Client: The target is Immunity protein 7: MFEYHGWITVRETAEDDDDDARLQEIVDGIAARIRELDSPYLLDLRWMNGEAFIHLGGFRNHHDPKIPAFFREVGQRAPGSYGLLHLWDDEDPGRENEFRVLRLVRGRVAEDTETLLSPCIPVLEDPFTPSA

The starting binder is this antibody Fv: VH: EVQLVQSGAEVKKPGASVKVSCKASGYTVTWYFTHWVRQAPGQGLEWIGGIIPVAGRIVYRRKFQGRVTMTADTSTSTVYMELSSLRSEDTAVYYCARIFPGSDDEVWGQGTLVTVSS VL: DVQVTQSPSSLSASVGDRVTITCRSSQSDEEYKFNNPRSWYLHKPGKAPQLLIYEAKYRASGVPDRFSGSGSGTDFTLTISSLQPEDFATYYCMQDWDTILTFGQGTKVEIK

The predicted pose of the binder on its target:
Amino acid sequence: MFEYHGWITVRETAEDDDDDARLQEIVDGIAARIRELDSPYLLDLRWMNGEAFIHLGGFRNHHDPKIPAFFREVGQRAPGSYGLLHLWDDEDPGRENEFRVLRLVRGRVAEDTETLLSPCIPVLEDPFTPSA
Amino acid sequence: EVQLVQSGAEVKKPGASVKVSCKASGYTVTWYFTHWVRQAPGQGLEWIGGIIPVAGRIVYRRKFQGRVTMTADTSTSTVYMELSSLRSEDTAVYYCARIFPGSDDEVWGQGTLVTVSS
Amino acid sequence: DVQVTQSPSSLSASVGDRVTITCRSSQSDEEYKFNNPRSWYLHKPGKAPQLLIYEAKYRASGVPDRFSGSGSGTDFTLTISSLQPEDFATYYCMQDWDTILTFGQGTKVEIK
């Protein structure tokens, strides 16, 4: 099983002097790429309060390498972008019950482990306390 | 339908320059890194550099910095690589490629033979 | 600069043999693996290189299942489980390091 959840704030540059026309061109190119990917799951790009955001999520039988590749691709096209992508792959040895967290900052993707939640066993997070 | 078509073979003298073109069809070069890779006779694959027009970004292998120039014409969806001060060691087949490492979304040109001889 | 060392430089094998080719990178992929993906290519004279494996272990579209990749950290491998006549070629690993591409020196697989 392969489960993912993520978001990206799309920015042209990490500097304070974004070029609005250039950002629009980048966003249009990403929108075209999203259409090419034709994901059957959540993959949404929209403007909110003057910022461009991507939200993505899905649940499949096996790892889909196109998902982390798209996450990195946004960083290459828009090197000021930042975001997080949680990935779970129960076929990943030693990590069958943990989320990997991909962190996009300044065109680079780094990997961490999610320490607050596990994907498969909610009982580990919330002990049941009966009402009196 | 998605392809890269390169300009034809060239024969050059030492000290000259060569400019190889790489035209995309089925997509535009604007949004993608296009890389250049060469193979000299009896040698392995050697990366030269890459260009992504939308970000205004060009990266050269240090060995070629100062001798190579990469440009793009987005209106014709064409990328160019120019190599100057040619030597016999620059004799090679030069490939352009849309390479996005970490995916199988990749396209190679057919290659361009550049021969440098007296 | 990232260095990638590929071994062996050549090998002789027969149809049906299992072949393993290894690359070692001077840089671990631990912190920035998605900016530093690893690939394997097949190259025959007169043809463009062909992507076999991307992200160290995933077969490119149309690549037969006899090709597999593995490894992380500094070492990564290509395995051909049962060589076929069309597999006699030169193989290259490649590592992307922050948009700089580095190929291994190649492994020529020759018929015995």

Where do they meet?

Consultant: The site spans target helices carrying Glu25, Arg33, Arg72, Gln76 and Arg77, and neighboring strands and loops. I label antibody residues heavy or light, numbering sequentially along each chain. All structures and binding outcomes here are computed, not measured.

Client: Relative to the start, does light threonine 99 to aspartate give a tighter or a looser binder?

Consultant: Tighter, by prediction. The threonine in CDR-L3 only grazes target Gln76. Aspartate hydrogen-bonds to it and forms a salt bridge with target Arg72, so an acid seems to suit this spot. Heavy Ile52 also gains contact with target Gln76, although heavy Pro101 loses its backbone hydrogen bond to target Arg72. This design becomes the parent sequence.

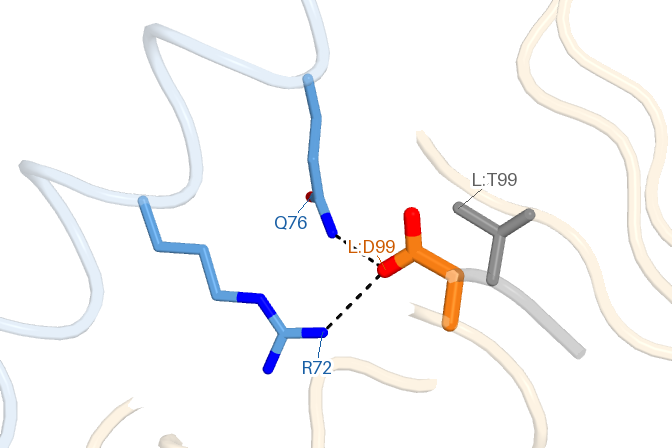
Light threonine 99 (gray) to aspartate (orange), with target Arg72 and Gln76 in blue. In every panel, a dashed line is a polar contact in that particular model; the text goes by what most predictions agree on, which may be fewer bonds.

Client: How does heavy valine 54 to aspartate look for binding?

Consultant: Very poor; predicted binding deteriorates sharply. The backbone hydrogen bond to target Arg22 survives, but valine's packing against target Ile26 and Arg77 goes, and heavy Trp31 and Phe33 lose contacts too. This CDR-H2 position apparently needs nonpolar surface, even beside an arginine. Valine stays.

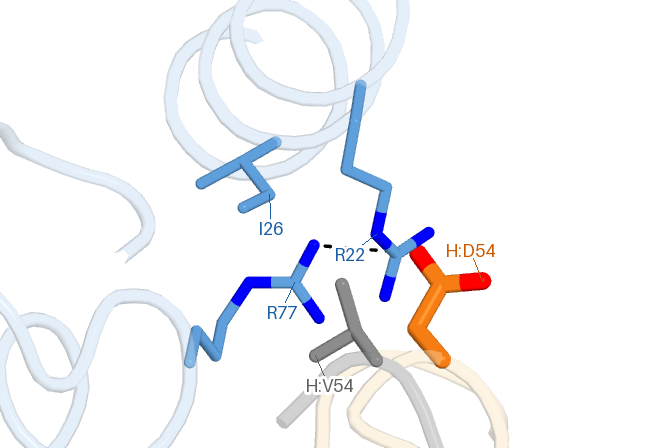
Heavy valine 54 to aspartate, with target Arg22, Ile26 and Arg77.

Client: Does light phenylalanine 34 to leucine make the association less stable?

Consultant: No, modelled stability is about the same. The CDR-L1 ring lies against target His63, Pro68, Leu87, Leu102 and Glu111, whereas leucine just brushes target residues 109 to 111. Light Glu30 and Lys33 lose polar contacts while light Asn35 and Glu55 gain some, which may compensate. The parent sequence keeps phenylalanine.

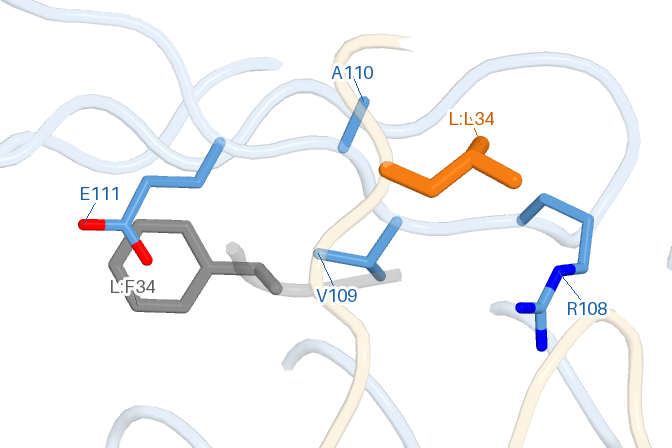
Light phenylalanine 34 to leucine, the old binder overlaid on the new pose, with target Arg108 through Glu111.

Client: Is binding tighter or looser with heavy aspartate 105 to leucine?

Consultant: Neither; predicted affinity matches the parent sequence. A salt bridge from CDR-H3 to target Arg33 gives way to a glancing contact, suggesting that this charge pair adds little overall. The substitution is not carried forward.

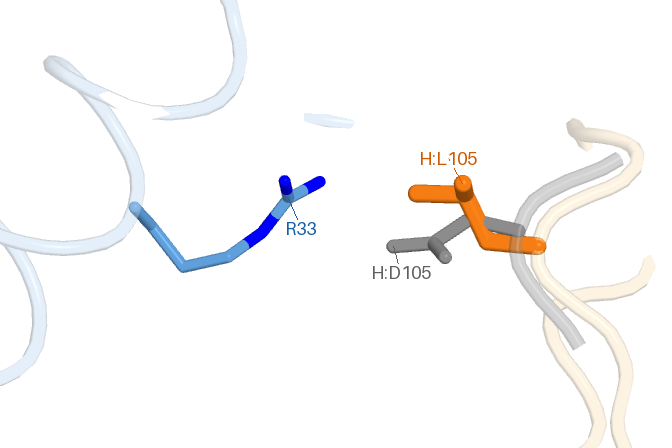
Heavy aspartate 105 to leucine, with target Arg33.

Client: How does light proline 37 to tyrosine look?

Consultant: Poor; computed binding deteriorates. Tyrosine rests against target Arg72, which proline hardly reaches, but light Glu30 loses its backbone hydrogen bond to target Arg95. Proline's rigidity may help shape CDR-L1, and it stays.

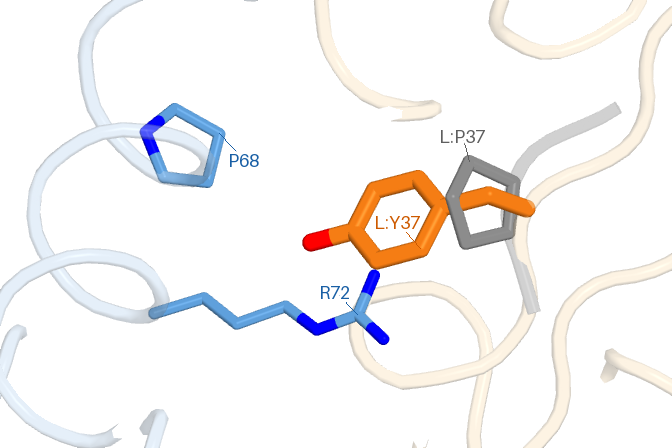
Light proline 37 to tyrosine, with target Pro68 and Arg72.

Client: Does light aspartate 98 to tryptophan destabilize the association?

Consultant: Yes, it is predicted to be far less stable. Aspartate sits against target Arg108 and forms a salt bridge with it. The tryptophan design cannot be placed reliably, so its contacts are unknown; lost charge pairing and added bulk are both plausible causes. Aspartate remains.

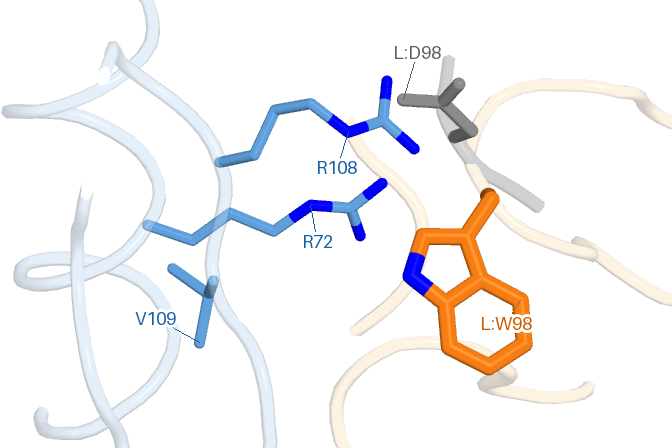
Light aspartate 98 to tryptophan, with target Arg72, Arg108 and Val109.

Client: Does heavy alanine 55 to leucine tighten or loosen binding?

Consultant: It loosens predicted binding greatly. Alanine nestles against target Pro79, perhaps with no room for a larger side chain, though there is no dependable structure with leucine to confirm that. Alanine is retained.

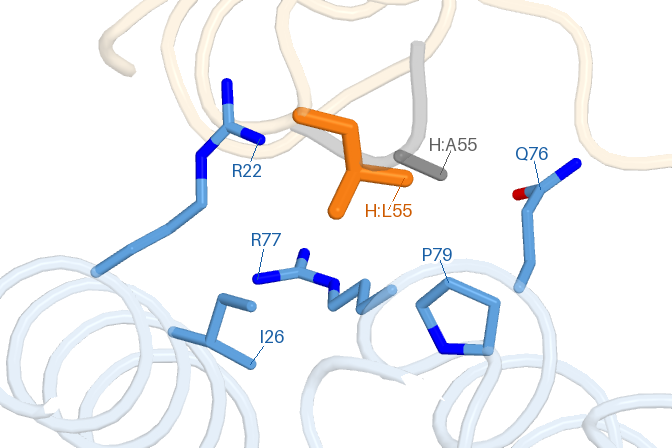
Heavy alanine 55 to leucine, with target Ile26, Arg77 and Pro79.

Client: What is the outlook for light asparagine 35 to methionine?

Consultant: Promising: modelled binding improves. Asparagine touches target Val109 and hydrogen-bonds to its backbone. Methionine gives up that bond but packs against both target Val109 and Ala110, whose nonpolar surface probably suits it. This is the new parent sequence.

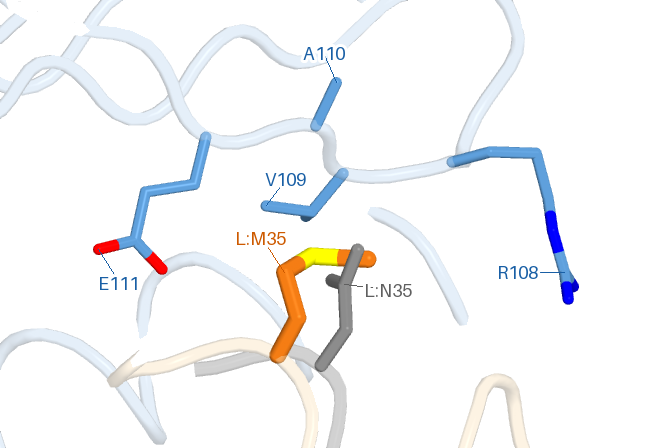
Light asparagine 35 to methionine, with target Arg108 through Glu111.

Client: Does light glutamate 30 to aspartate make the complex less stable?

Consultant: No, expected stability is about the same. Both residues hydrogen-bond to target Arg95 through their backbone, so side-chain length seems to matter little. Light Met35 gains a backbone hydrogen bond to target Glu111 without evident benefit. Glutamate stays.

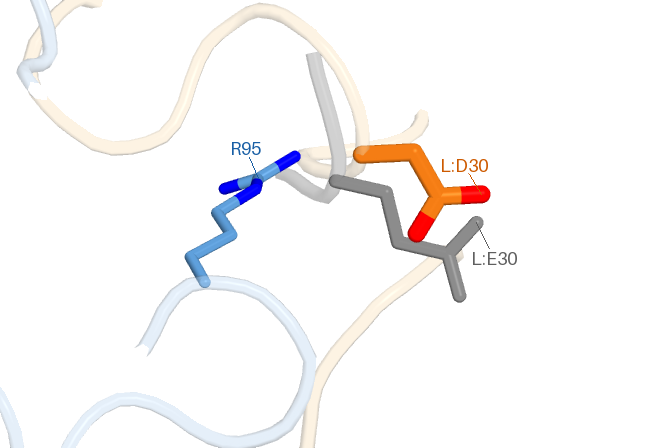
Light glutamate 30 to aspartate, with target Arg95.

Client: Is the design with light methionine 35 to arginine tighter or looser?

Consultant: Looser, the prediction says. Arginine leaves target Val109 and Ala110 for target Pro68, bringing its positive charge near target Arg72. Repulsion and lost packing may both contribute, and methionine is kept.

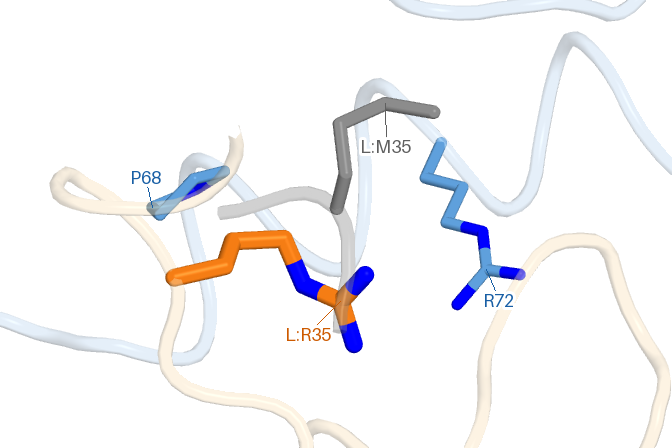
Light methionine 35 to arginine, the old binder overlaid on the new pose, with target Pro68 and Arg72.

Client: And how does light methionine 35 to glycine look?

Consultant: Poor; predicted binding weakens. Glycine has no side chain to cover target Val109 and Ala110, and only skims target Arg72. Light Phe34 also loses a backbone hydrogen bond to target Glu111, possibly because the loop is more flexible. The parent sequence is unchanged.

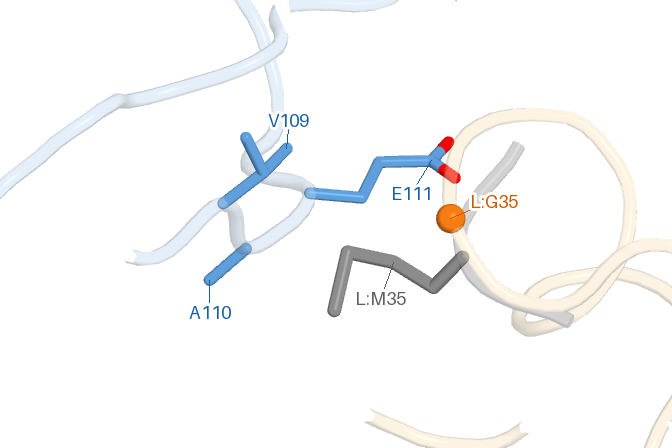
Light methionine 35 to glycine, with target Val109, Ala110 and Glu111.

Client: Does heavy threonine 30 to serine make the association less stable?

Consultant: No, it becomes far more stable in the prediction. Threonine has no consistent target contact, while serine hydrogen-bonds to target Glu25. Next door in CDR-H1, heavy Trp31 trades packing on target Glu25, Ile26 and Arg77 for target Asp28 and Ala32, and hydrogen-bonds to the target Glu25 backbone. Removing a methyl group may let both residues settle against the helix. This design becomes the parent sequence.

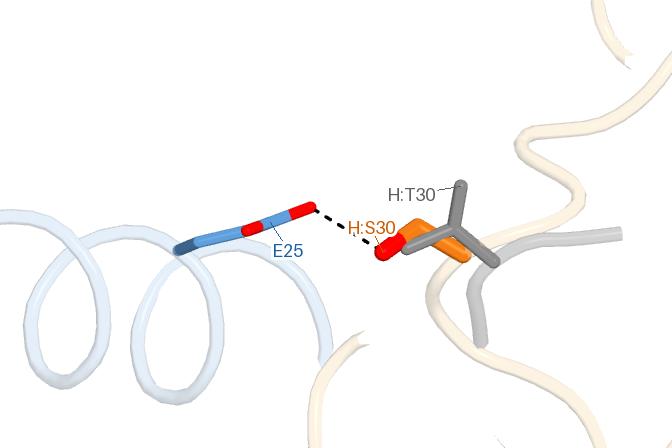
Heavy threonine 30 to serine, with target Glu25.

Client: Tighter or looser with heavy tyrosine 32 to asparagine?

Consultant: Looser, as modelled. Tyrosine has faint contacts with target Arg33, Glu73 and Arg77; asparagine keeps only the last. Heavy Trp31 shifts back toward target Ile26 and Arg77, losing target Ala32 and its bond to the target Glu25 backbone. The tyrosine may brace its neighbor, and it stays.

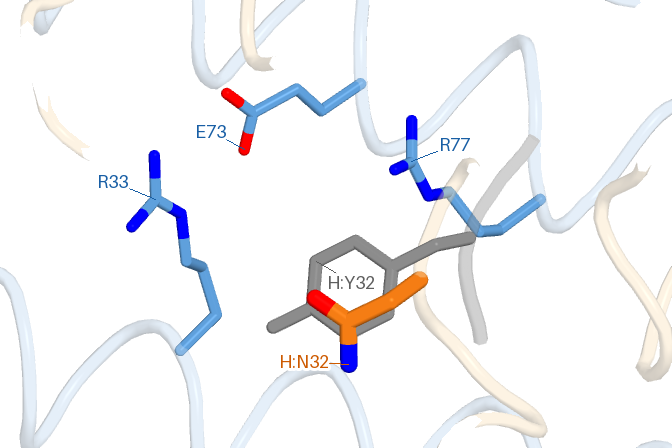
Heavy tyrosine 32 to asparagine, with target Arg33, Glu73 and Arg77.

Client: How does heavy isoleucine 52 to leucine fare?

Consultant: Poorly; computed binding declines. Both isomers lie against target Gln76 and Arg77. Heavy Phe100 loses contact with target Arg72, but heavy Tyr32 gains a hydrogen bond to target Glu36, so the contacts offer no clear explanation. Isoleucine remains.

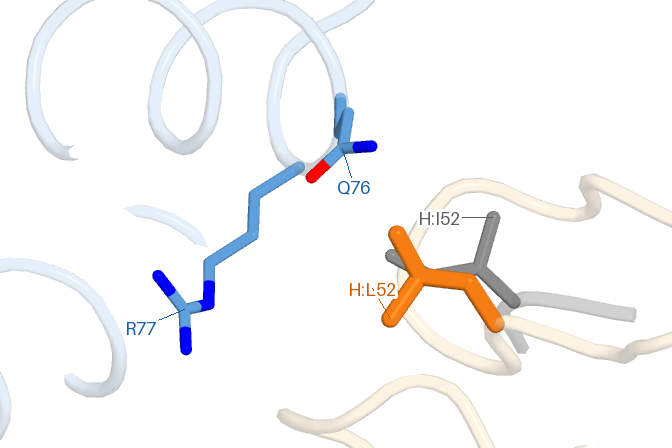
Heavy isoleucine 52 to leucine, with target Gln76 and Arg77.

Client: Does heavy tyrosine 32 to glutamate destabilize the complex?

Consultant: Yes, predicted stability falls steeply. Glutamate replaces tyrosine's faint contacts with a salt bridge to target Arg77, and heavy Asp104 gains one to target Lys66. However, heavy Ser30 and Trp31 both lose their hydrogen bonds to target Glu25. As with asparagine, removing the ring seems to unsettle CDR-H1, so tyrosine is kept.

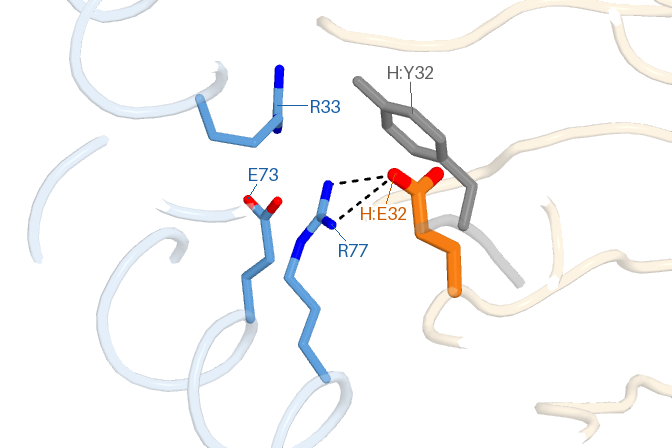
Heavy tyrosine 32 to glutamate, with target Arg33, Glu73 and Arg77.

Client: Does light methionine 35 to valine give a tighter or a looser binder?

Consultant: Neither; expected affinity is about level. In the current parent sequence, methionine only grazes target Arg72 and Glu111. Valine packs against target Val109 and makes a backbone hydrogen bond to target Arg72, perhaps offsetting contacts lost by heavy Phe100 and light Tyr58. Methionine stays.

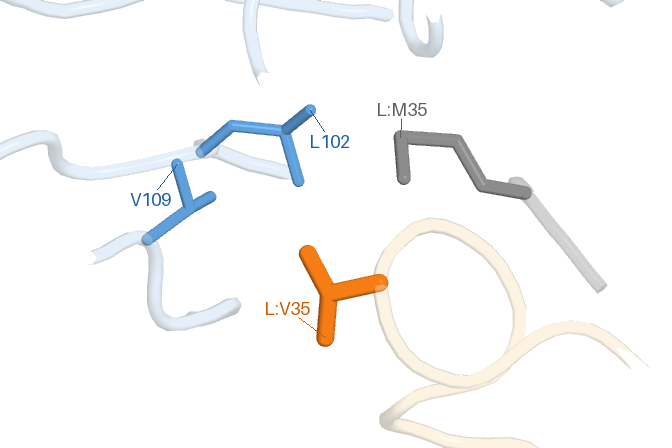
Light methionine 35 to valine, the old binder overlaid on the new pose, with target Leu102 and Val109.

Client: Which design ranks highest overall?

Consultant: The one combining light threonine 99 to aspartate, light asparagine 35 to methionine and heavy threonine 30 to serine. It is predicted to bind far better than the start, with a confidently modelled interface.

Its sequence is: VH: EVQLVQSGAEVKKPGASVKVSCKASGYTVSWYFTHWVRQAPGQGLEWIGGIIPVAGRIVYRRKFQGRVTMTADTSTSTVYMELSSLRSEDTAVYYCARIFPGSDDEVWGQGTLVTVSS VL: DVQVTQSPSSLSASVGDRVTITCRSSQSDEEYKFMNPRSWYLHKPGKAPQLLIYEAKYRASGVPDRFSGSGSGTDFTLTISSLQPEDFATYYCMQDWDDILTFGQGTKVEIK

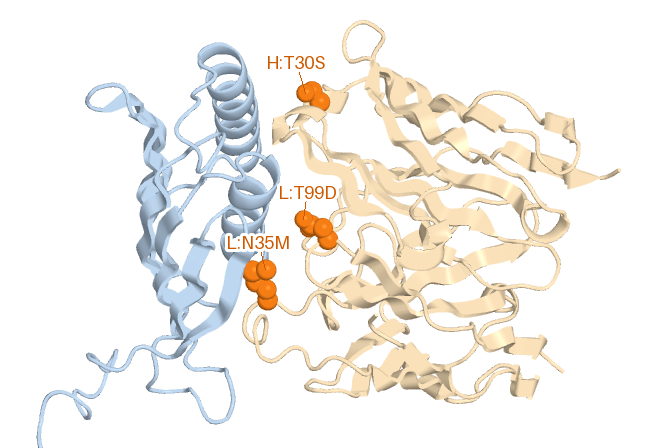
The final complex, target pale blue and binder pale orange, with side chains that differ from the start as orange spheres.

Client: So what does this target want from a binder?

Consultant: In the light chain, the predictions favor acids facing arginines: light Asp96 and Asp99 at target Arg72, and light Asp98 at target Arg108. They prefer a nonpolar side chain, methionine or valine, at light 35, and proline over tyrosine at light 37.

In the heavy chain, they favor a close fit against the helices. Heavy Ser30 and Trp31 hydrogen-bond to target Glu25, apparently supported by the ring of heavy Tyr32. Nonpolar heavy Ile52, Val54 and Ala55 cover the patch around target Arg77. Heavy Phe100 also packs along that helix, though no design tests it. Light 34 and heavy 105 tolerate leucine without gain.

The predictions argue against leucine at heavy 52 or 55, tryptophan at light 98, arginine or glycine at light 35, and asparagine at heavy 32. They strongly disfavor glutamate at heavy 32 and aspartate at heavy 54, so a nearby target arginine is not reason enough to add an acid.